# A nanobody interface with an OST-HTH/LOTUS domain protein

The target is an OST-HTH/LOTUS domain-containing protein from Actinomycetes.

Target sequence: MGITEKPDPRRSAAELKQDTGLVTLLRSAVDATSDEDGWAPLAAVGNIILKRRPDFDARNYGYPKLSGLIEATTLFQVDRCSVGAGKPAVVYVLDDRQRTEPGLRAGQ

Starting nanobody, numbered sequentially along its chain: EVQLVESGGGLVQAGGSLRLSCVASGIDELSLMMAWYRQPPGNERDWVATIGSTTTRYADSVKGRFTVSRDNAKNTLYLQMNSLEPEDTATYYCWDKFRKIWGQGTLVTVSS

Co-folded model of the target and the binder:
């Protein structure tokens, strides 16, 4: 019976944030690969994730790519840096805890 | 071969403004993720601002006073610095995150 055995549905932001193993994995990988400005290259983040959890696959969370999974947590920002025609895009990830933008009244 | 050259530093009174430029040579395009850092005299290099393709970020100490921008047609990164304070005195560097290249620096001195 495959009625309830369909491919994993996309997990919501709330469900992803409750998965403390996933959150810890993602945050530690970004921290290990970021510069002082907090931005980490996604390729380096992915490499560290696979070293720690070789069976990791964003598709198990319902997302075709790691960048989409990371965005869906709402814990990170993603910047997609296209460097010109015919050149590969470079994707950067920032842990939102390091965001210091005061556009909201952040308790000052 | 690939070089980043900052300019626009100098002596300015507190409350004044400066615009720094960082020109890339030896390449056709700036990297889309570029940053400004500064090194106050006798101190470590501190992050100031980062600009990506769709994002900007600022250190708390400069937020609201400094603006990072770019002109891709000129291969130039800018830092507009307003309401300067003596604590902003430093050598300012641009940083190409993709190529991992520093500029040579431009000195900004803010007098009280």
């Amino acid at each position: 019976m495959g009625i309830t055995e369909k491919p994993d549905p996309r997990r919501s932001a709330a469900e992803l944030k409750q998965d403390t193993g996933l959150v810890t994995l993602l945050r530690s990988a970004v921290d290990a690969t970021s510069d002082e400005d907090g931005w980490a290259p996604l390729a380096a983040v992915g490499n560290i994730i696979l070293k720690r959890r070789p069976d990791f696959d964003a598709r198990n969370y319902g997302y075709p790519k790691l960048s989409g999974l990371i965005e869906a947590t709402t814990l990170f920002q993603v910047d997609r840096c296209s460097v010109g025609a015919g050149k590969p895009a470079v994707v950067y990830v920032l842990d939102d805890r390091q965001r210091t933008e005061p556009g909201l009244r952040a308790g000052q | 071969e690939v070089q980043l050259v900052e300019s626009g530093g100098g002596l300015v009174q507190a409350g004044g403004s400066l615009r720094l430029s960082c020109v890339a040579s030896g390449i056709d395009e700036l990297s889309l993720m570029m940053a400004w850092y500064r090194q106050p005299p006798g101190n470590e290099r501190d992050w100031v601002a980062t600009i990506g393709s769709t994002t900007t970020r600022y250190a708390d100490s400069v937020k609201g006073r400094f603006t990072v921008s770019r002109d891709n047609a000129k291969n130039t990164l800018y830092l507009q610095m307003n309401s300067l304070e003596p604590e902003d005195t430093a050598t300012y560097y641009c940083w190409d995150k993709f190529r991992k290249i520093w500029g040579q620096g431009t000195l900004v001195t803010v007098s009280s």

All structures and binding effects described here come from computation rather than measurement.

## The binder's CDR1 and CDR3 contacts

When M33L, A35K and K97N are introduced together, the prediction is a large impairment of binding. In the starting design, CDR1 residue Met33 lies against the target's Trp39, Asp79, Cys81 and Tyr92, while framework Ala35 only grazes target Asp37. Lys97 in CDR3 forms salt bridges with the target's Asp35 and Asp37, which neutral asparagine cannot replace. The mutant cannot be placed reliably on the target, so the three effects are inseparable, and the starting design remains the incumbent, meaning the best so far.

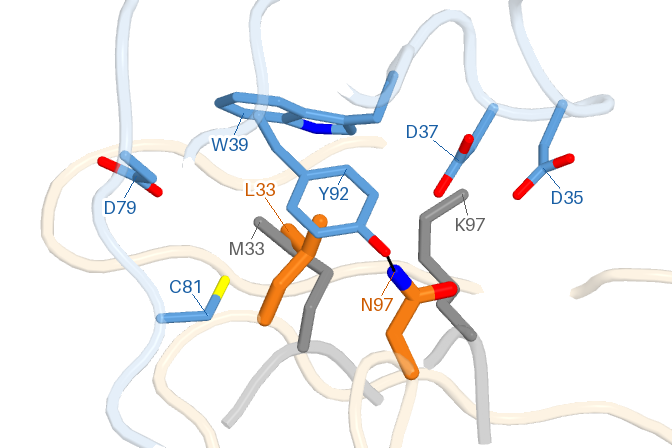
M33L and K97N near target Asp35, Asp37, Trp39 and Tyr92, with old side chains in gray, new ones in orange and target residues in blue. Dashes in these pictures mark polar contacts in a single prediction; some don't hold up in repeat predictions, and the text doesn't count them.

The CDR1 mutation L32F registers as a predicted gain in affinity. Phenylalanine rests against the same target residues as leucine, Cys81 and Ser82, where a strand gives way to a loop. Its broad ring may cover this edge more fully, although the unchanged partners leave the reason uncertain. This design becomes the incumbent.

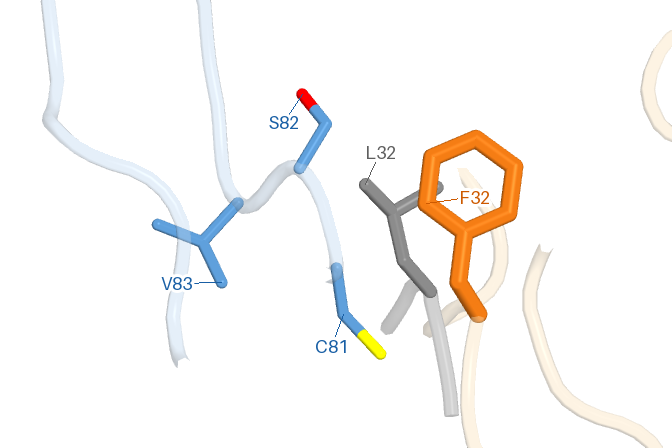
L32F beside target Cys81, Ser82 and Val83.

## CDR2 and the Asp79 strand

The T56H variant shows essentially unchanged predicted binding. Thr56 in CDR2 only brushes the target's Glu101 and Gly103, and histidine finds no lasting partner. The position appears too peripheral for this exchange to matter, and the incumbent keeps threonine.

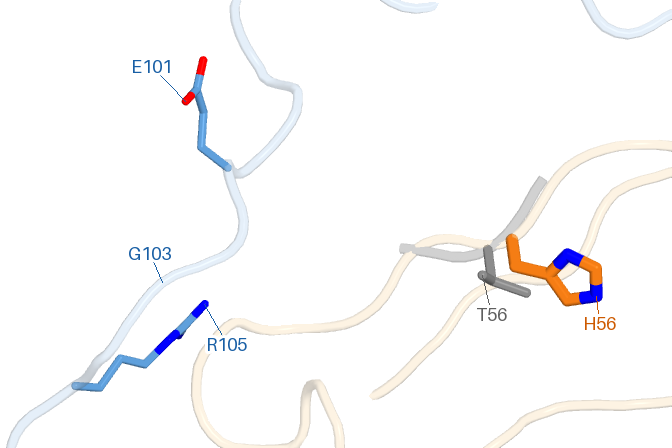
T56H with target Glu101, Gly103 and Arg105.

Where G52V, S53N and T55Q are made together in CDR2, modelled affinity falls sharply. In the incumbent, Ser53 hydrogen-bonds to target Asp79 through both backbone and side chain, and also to the backbone of target Arg80; asparagine keeps only the side-chain bond to Asp79. Gln55 trades threonine's contacts with target Trp39 and Asp79 for a hydrogen bond to target Gln77, while Val52 presses against Trp39 and Asp79 where glycine took little room. The binder shifts, its Met33 leaves Asp79, and its Tyr37 gains a bond to target Glu36. Collectively, the larger side chains seem to disturb a close fit around the aspartate, and none is retained.

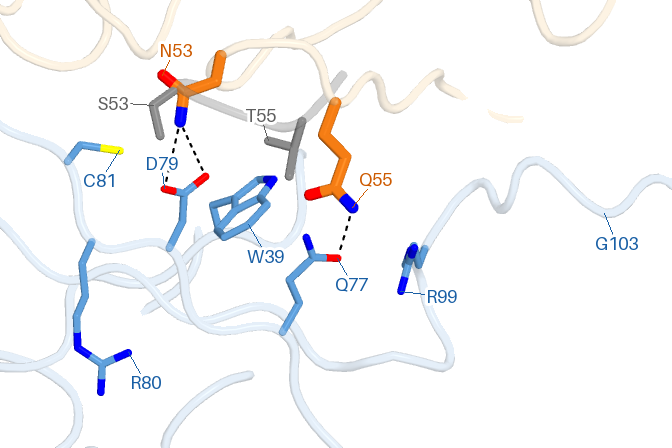
T55Q and S53N around target Trp39, Gln77, Asp79 and Arg80.

Upon the mutation M33I, the complex is predicted to form far less readily. The incumbent's methionine meets target Trp39, Asp79 and Tyr92, whereas the isoleucine design has no dependable bound structure. Both residues are hydrophobic, so shape is the likelier issue: a flexible, unbranched chain can settle between aromatic rings in ways a branched one may not. Met33 stays.

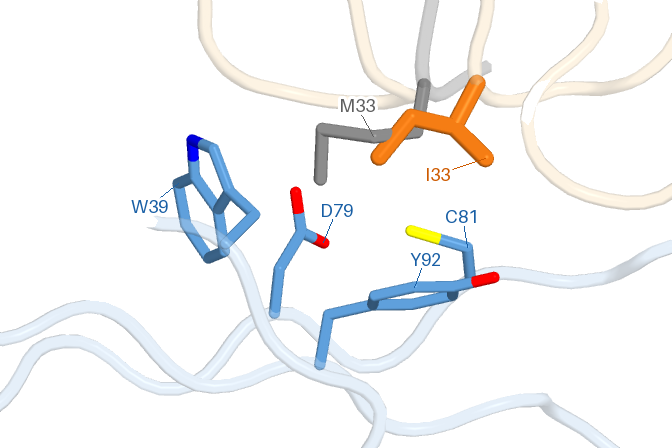
M33I among target Trp39, Asp79, Cys81 and Tyr92.

Swapped into the incumbent, S53R severely impairs computed binding. Arginine might seem a natural partner for target Asp79, but serine already bonds to that residue and to the neighbouring Arg80 backbone at close range. No trustworthy arrangement emerges for the mutant. A long side chain probably cannot fit so near the strand, and serine is kept.

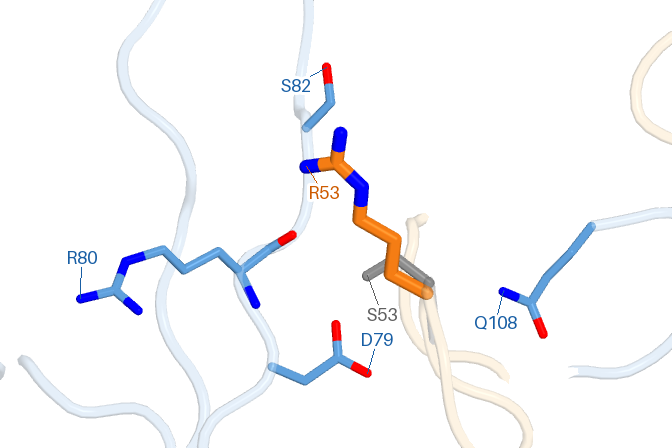
S53R laid onto the earlier design's pose, with target Asp79, Arg80, Ser82 and Gln108.

## The CDR1 edge and the Trp39 face

If E29Y is introduced in CDR1, the predicted result is improved binding. Glutamate has no persistent contact with the target, whereas tyrosine lies against target Gly84. Glycine leaves its backbone exposed, offering a surface that a flat ring can plausibly cover. Elsewhere, binder Thr55 moves into closer contact with target Asp79 and makes a backbone hydrogen bond to it, which may also contribute. Tyr29 joins Phe32 in the new incumbent.

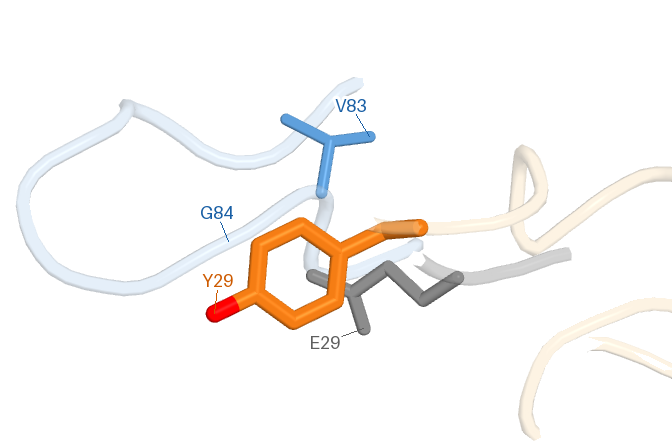
E29Y beside target Val83 and Gly84.

The combination F32I, T55N and K97R points to a large loss of predicted affinity. Phe32 in this incumbent also reaches target Val83, but isoleucine touches only Cys81 and Ser82. Asn55 preserves a side-chain bond to target Asp79 without threonine's backbone bond. Arg97 keeps the salt bridge to target Asp35 and the bond to the Trp39 backbone, and extends to target Thr33 and Pro41, but gives up the Asp37 salt bridge and the Tyr92 contact. Conserving charge thus does not conserve lysine's interactions, although no single mutation can be blamed. The incumbent stands.

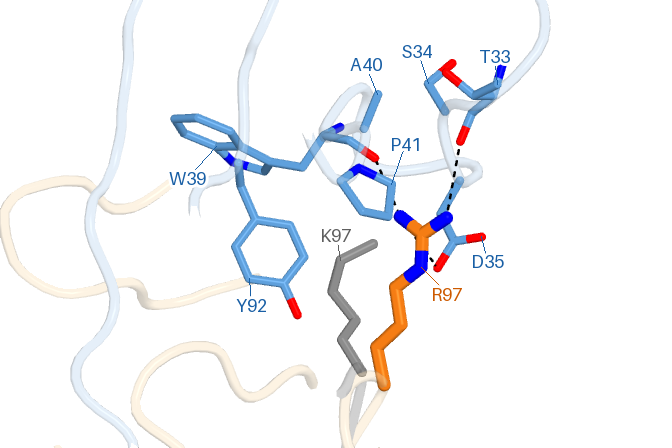
K97R with target Thr33, Asp35, Trp39, Pro41 and Tyr92.

The M33L variant shows greatly reduced binding in the model. Leucine still touches target Trp39, Cys81 and Tyr92, but no longer Asp79. The binder's Thr54 and Thr55 also lose hydrogen bonds to that aspartate, and new contacts from its Phe32 to target Arg80 and its Thr55 to target Arg99 evidently do not compensate. Together with the isoleucine result, this suggests that methionine's reach and flexibility help seat the binder so that CDR2 meets Asp79. Methionine is retained.

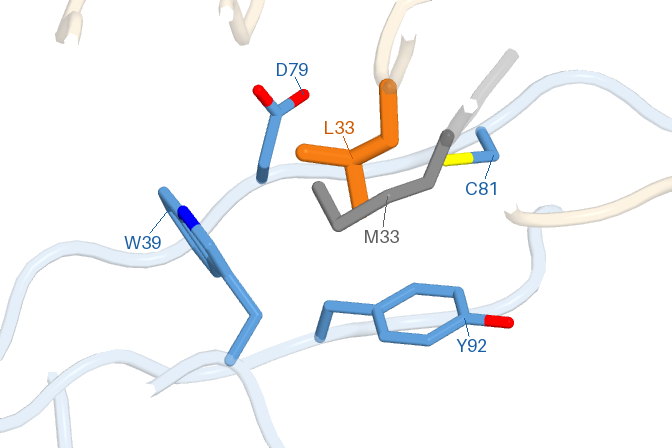
M33L with target Trp39, Asp79, Cys81 and Tyr92.

Where F32L, T50L and G52S are combined, predicted affinity drops steeply. The design removes the ring from the target's Cys81–Val83 edge and adds a side chain beside target Asp79. It also eliminates the hydroxyl of CDR2 residue Thr50, which bonds to target Asp37 while the residue sits against Trp39. Each change could be costly, but the model finds no convincing complex in which to distinguish them. All three are discarded.

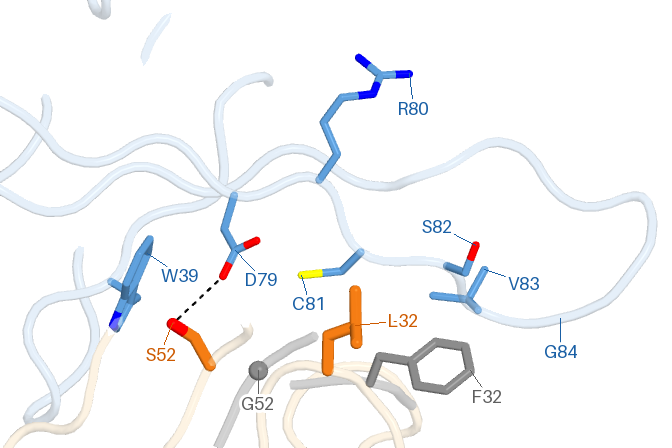
F32L and G52S near target Trp39, Asp79, Cys81, Ser82 and Val83.

With D28T, F32E and T55N together, the complex is expected to form more readily. Position 28 in CDR1 has no stable target contact with either residue. Glu32 loses phenylalanine's contact with target Val83 but stays against Cys81 and Ser82, and bonds to the Ser82 backbone through both its own backbone and its side chain. Asn55 maintains the contact with target Trp39 and the backbone and side-chain bonds to Asp79, while binder Arg99 gains a bond to the Val83 backbone. Polar pairing with this loop is a plausible source of the gain, but no mutation is isolated, and T55N has also appeared in a much poorer design. All three enter the incumbent.

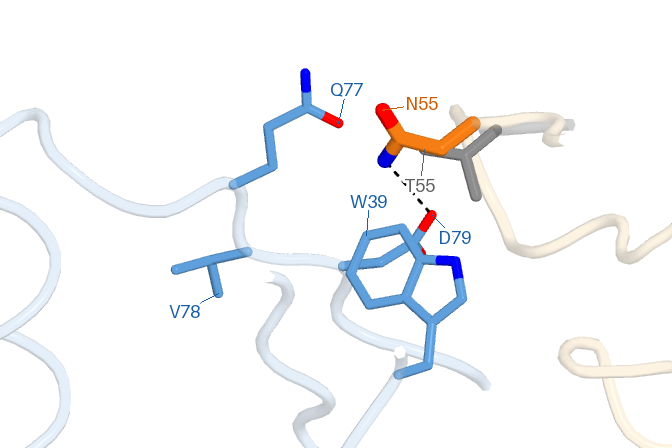
T55N with target Trp39, Gln77, Val78 and Asp79.

## The CDR2 turn and its neighbours

Placed in this incumbent, T54Y strongly impairs predicted binding. The backbone at position 54 still bonds to target Asp79, so the local contact does not explain the result. The losses occur elsewhere: binder Glu32 gives up its bonds to the target Ser82 backbone, and binder Ser53 parts from target Cys81. The bulky ring may alter how CDR2 sits and thereby disturb CDR1. Thr54 stays.

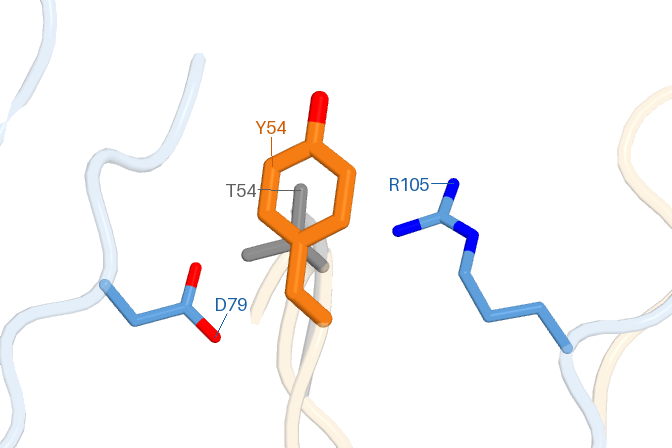
T54Y with target Asp79 and Arg105.

If G52L is introduced, the computed verdict is weaker binding. Glycine only skims target Asp79 and Cys81, whereas leucine contacts both, along with Trp39 and Tyr92. These are also the partners of binder Met33, which loses Trp39 and Asp79 and moves toward target Val90 as the binder shifts. Binder Tyr37 gains a bond to target Glu36, but Glu32 loses its backbone pairing with target Ser82. Leucine appears to compete for space that is already well used, and glycine is kept.

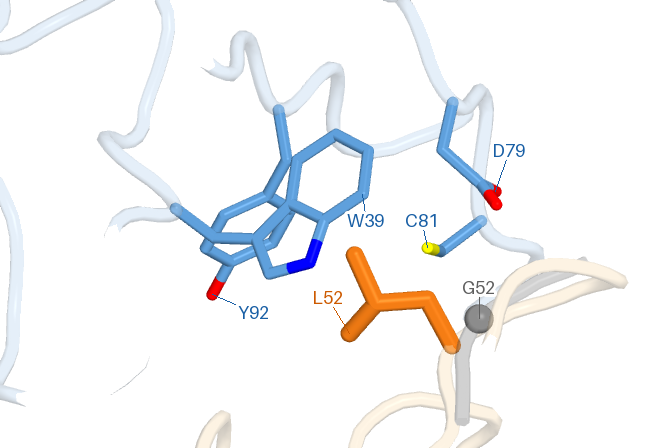
G52L among target Trp39, Asp79, Cys81 and Tyr92.

The set E32N, K97P and F98L signals a large predicted loss of affinity. Proline can supply neither the salt bridges of Lys97 to target Asp35 and Asp37 nor its side-chain bond to the Trp39 backbone, and it constrains CDR3. Leucine offers less surface than Phe98, which rests on target Val83 and Val90, and Asn32 shortens the side chain that bonds to target Ser82. With no credible bound structure, these remain possible causes only. The incumbent is unchanged.

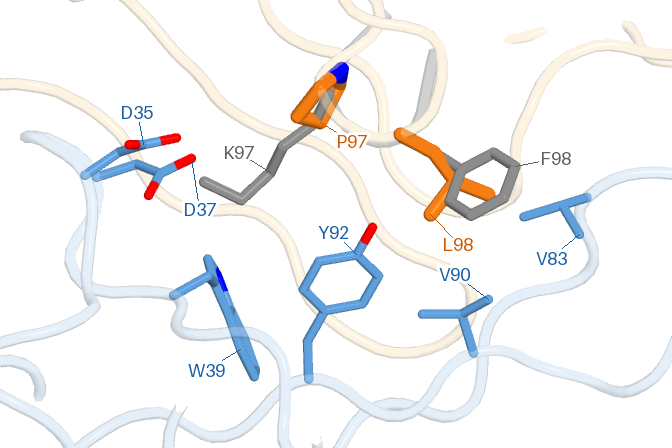
K97P and F98L laid onto the earlier design's pose, with target Asp35, Asp37, Trp39, Val83, Val90 and Tyr92.

The T56V variant shows about the same modelled binding as the incumbent. Neither threonine nor the similarly shaped valine makes a sustained target contact, so the hydroxyl seems dispensable. This agrees with the histidine result, and Thr56 remains.

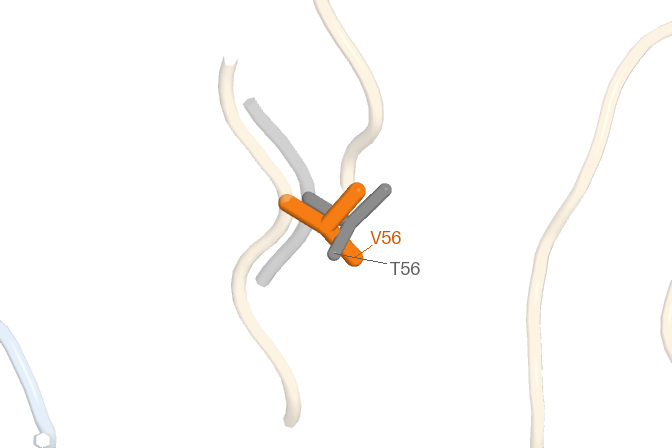
T56V, with no target residue close enough to be drawn.

Where S53I, N55F and T56Y are made together, expected affinity declines greatly. Ser53 lies against target Cys81 and bonds to Asp79 through its backbone, while Asn55 touches target Trp39 and also bonds to Asp79. The mutant cannot be positioned with any certainty. Since position 56 has tolerated other substitutions, hydrophobic bulk beside the charged aspartate is the likelier cause, though tyrosine is not tested alone. None is carried forward.

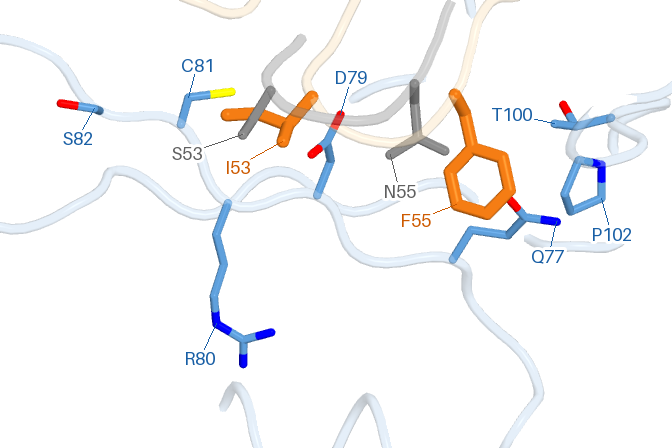
N55F and S53I near target Gln77, Asp79, Arg80 and Cys81.

Upon S53L, the complex is predicted to form much less readily. Leucine keeps the backbone bond to target Asp79 but loses serine's contact with Cys81, and the binder shifts. Its Glu32, Thr54 and Phe98 gain contacts with target Ser82, Asp79 and Cys81 respectively, while its Lys97 loses the bond to the target Trp39 backbone. Every design with a larger residue at position 53 fares much worse, whatever its polarity, which suggests a limit on size. Serine stays.

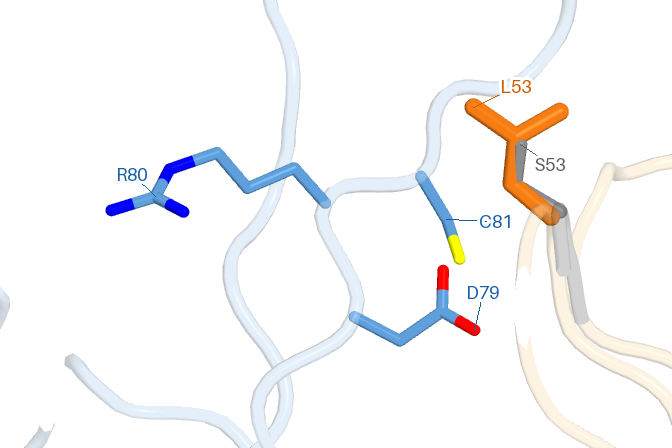
S53L with target Asp79, Arg80 and Cys81.

## What the target wants from a binder

The best design overall carries D28T, E29Y, L32E and T55N relative to the start. Its predicted binding is far better, and its interface is modelled with confidence.

Final sequence: EVQLVESGGGLVQAGGSLRLSCVASGITYLSEMMAWYRQPPGNERDWVATIGSTNTRYADSVKGRFTVSRDNAKNTLYLQMNSLEPEDTATYYCWDKFRKIWGQGTLVTVSS

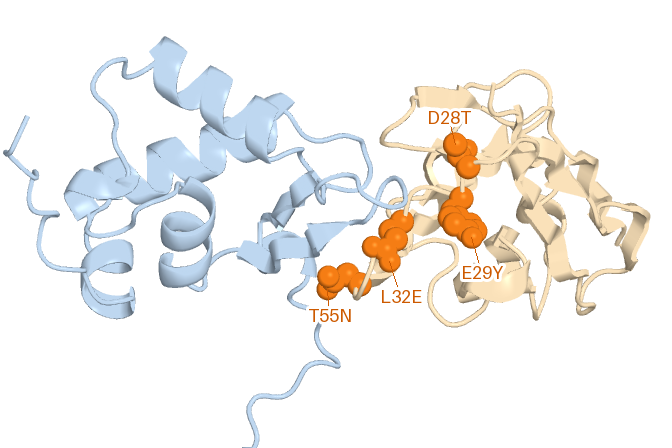
The whole final complex, with the target in pale blue, the binder in pale orange and side chains that differ from the start as orange spheres.

At the centre, the predictions favor flexible, unbranched Met33 against the target's Trp39, Asp79, Cys81 and Tyr92, with Gly52 leaving it room. Around target Asp79 they favor compact polar residues that let the CDR2 backbone form hydrogen bonds: Ser53, Thr54, and threonine or asparagine at 55. Binder position 56 tolerates histidine or valine without predicted benefit.

The target's acidic loop at Asp35 and Asp37 is met by binder Lys97, supported at Asp37 by Thr50, Trp47 and Arg57, while Phe98 covers target Val83 and Val90. Designs that replace Lys97, Thr50 or Phe98 all fare poorly, though always with other mutations present. Binder Asp46 sits near the like-charged target Glu36, an untested liability.

The predicted gains involve CDR1 and the target's Cys81–Gly84 edge. They favor tyrosine at binder position 29 and, at 32, phenylalanine over leucine, or glutamate bonded to the Ser82 backbone when accompanied by Thr28 and Asn55. They disfavor branched replacements for Met33 and added bulk at positions 52 to 54, even where the larger residue makes new contacts.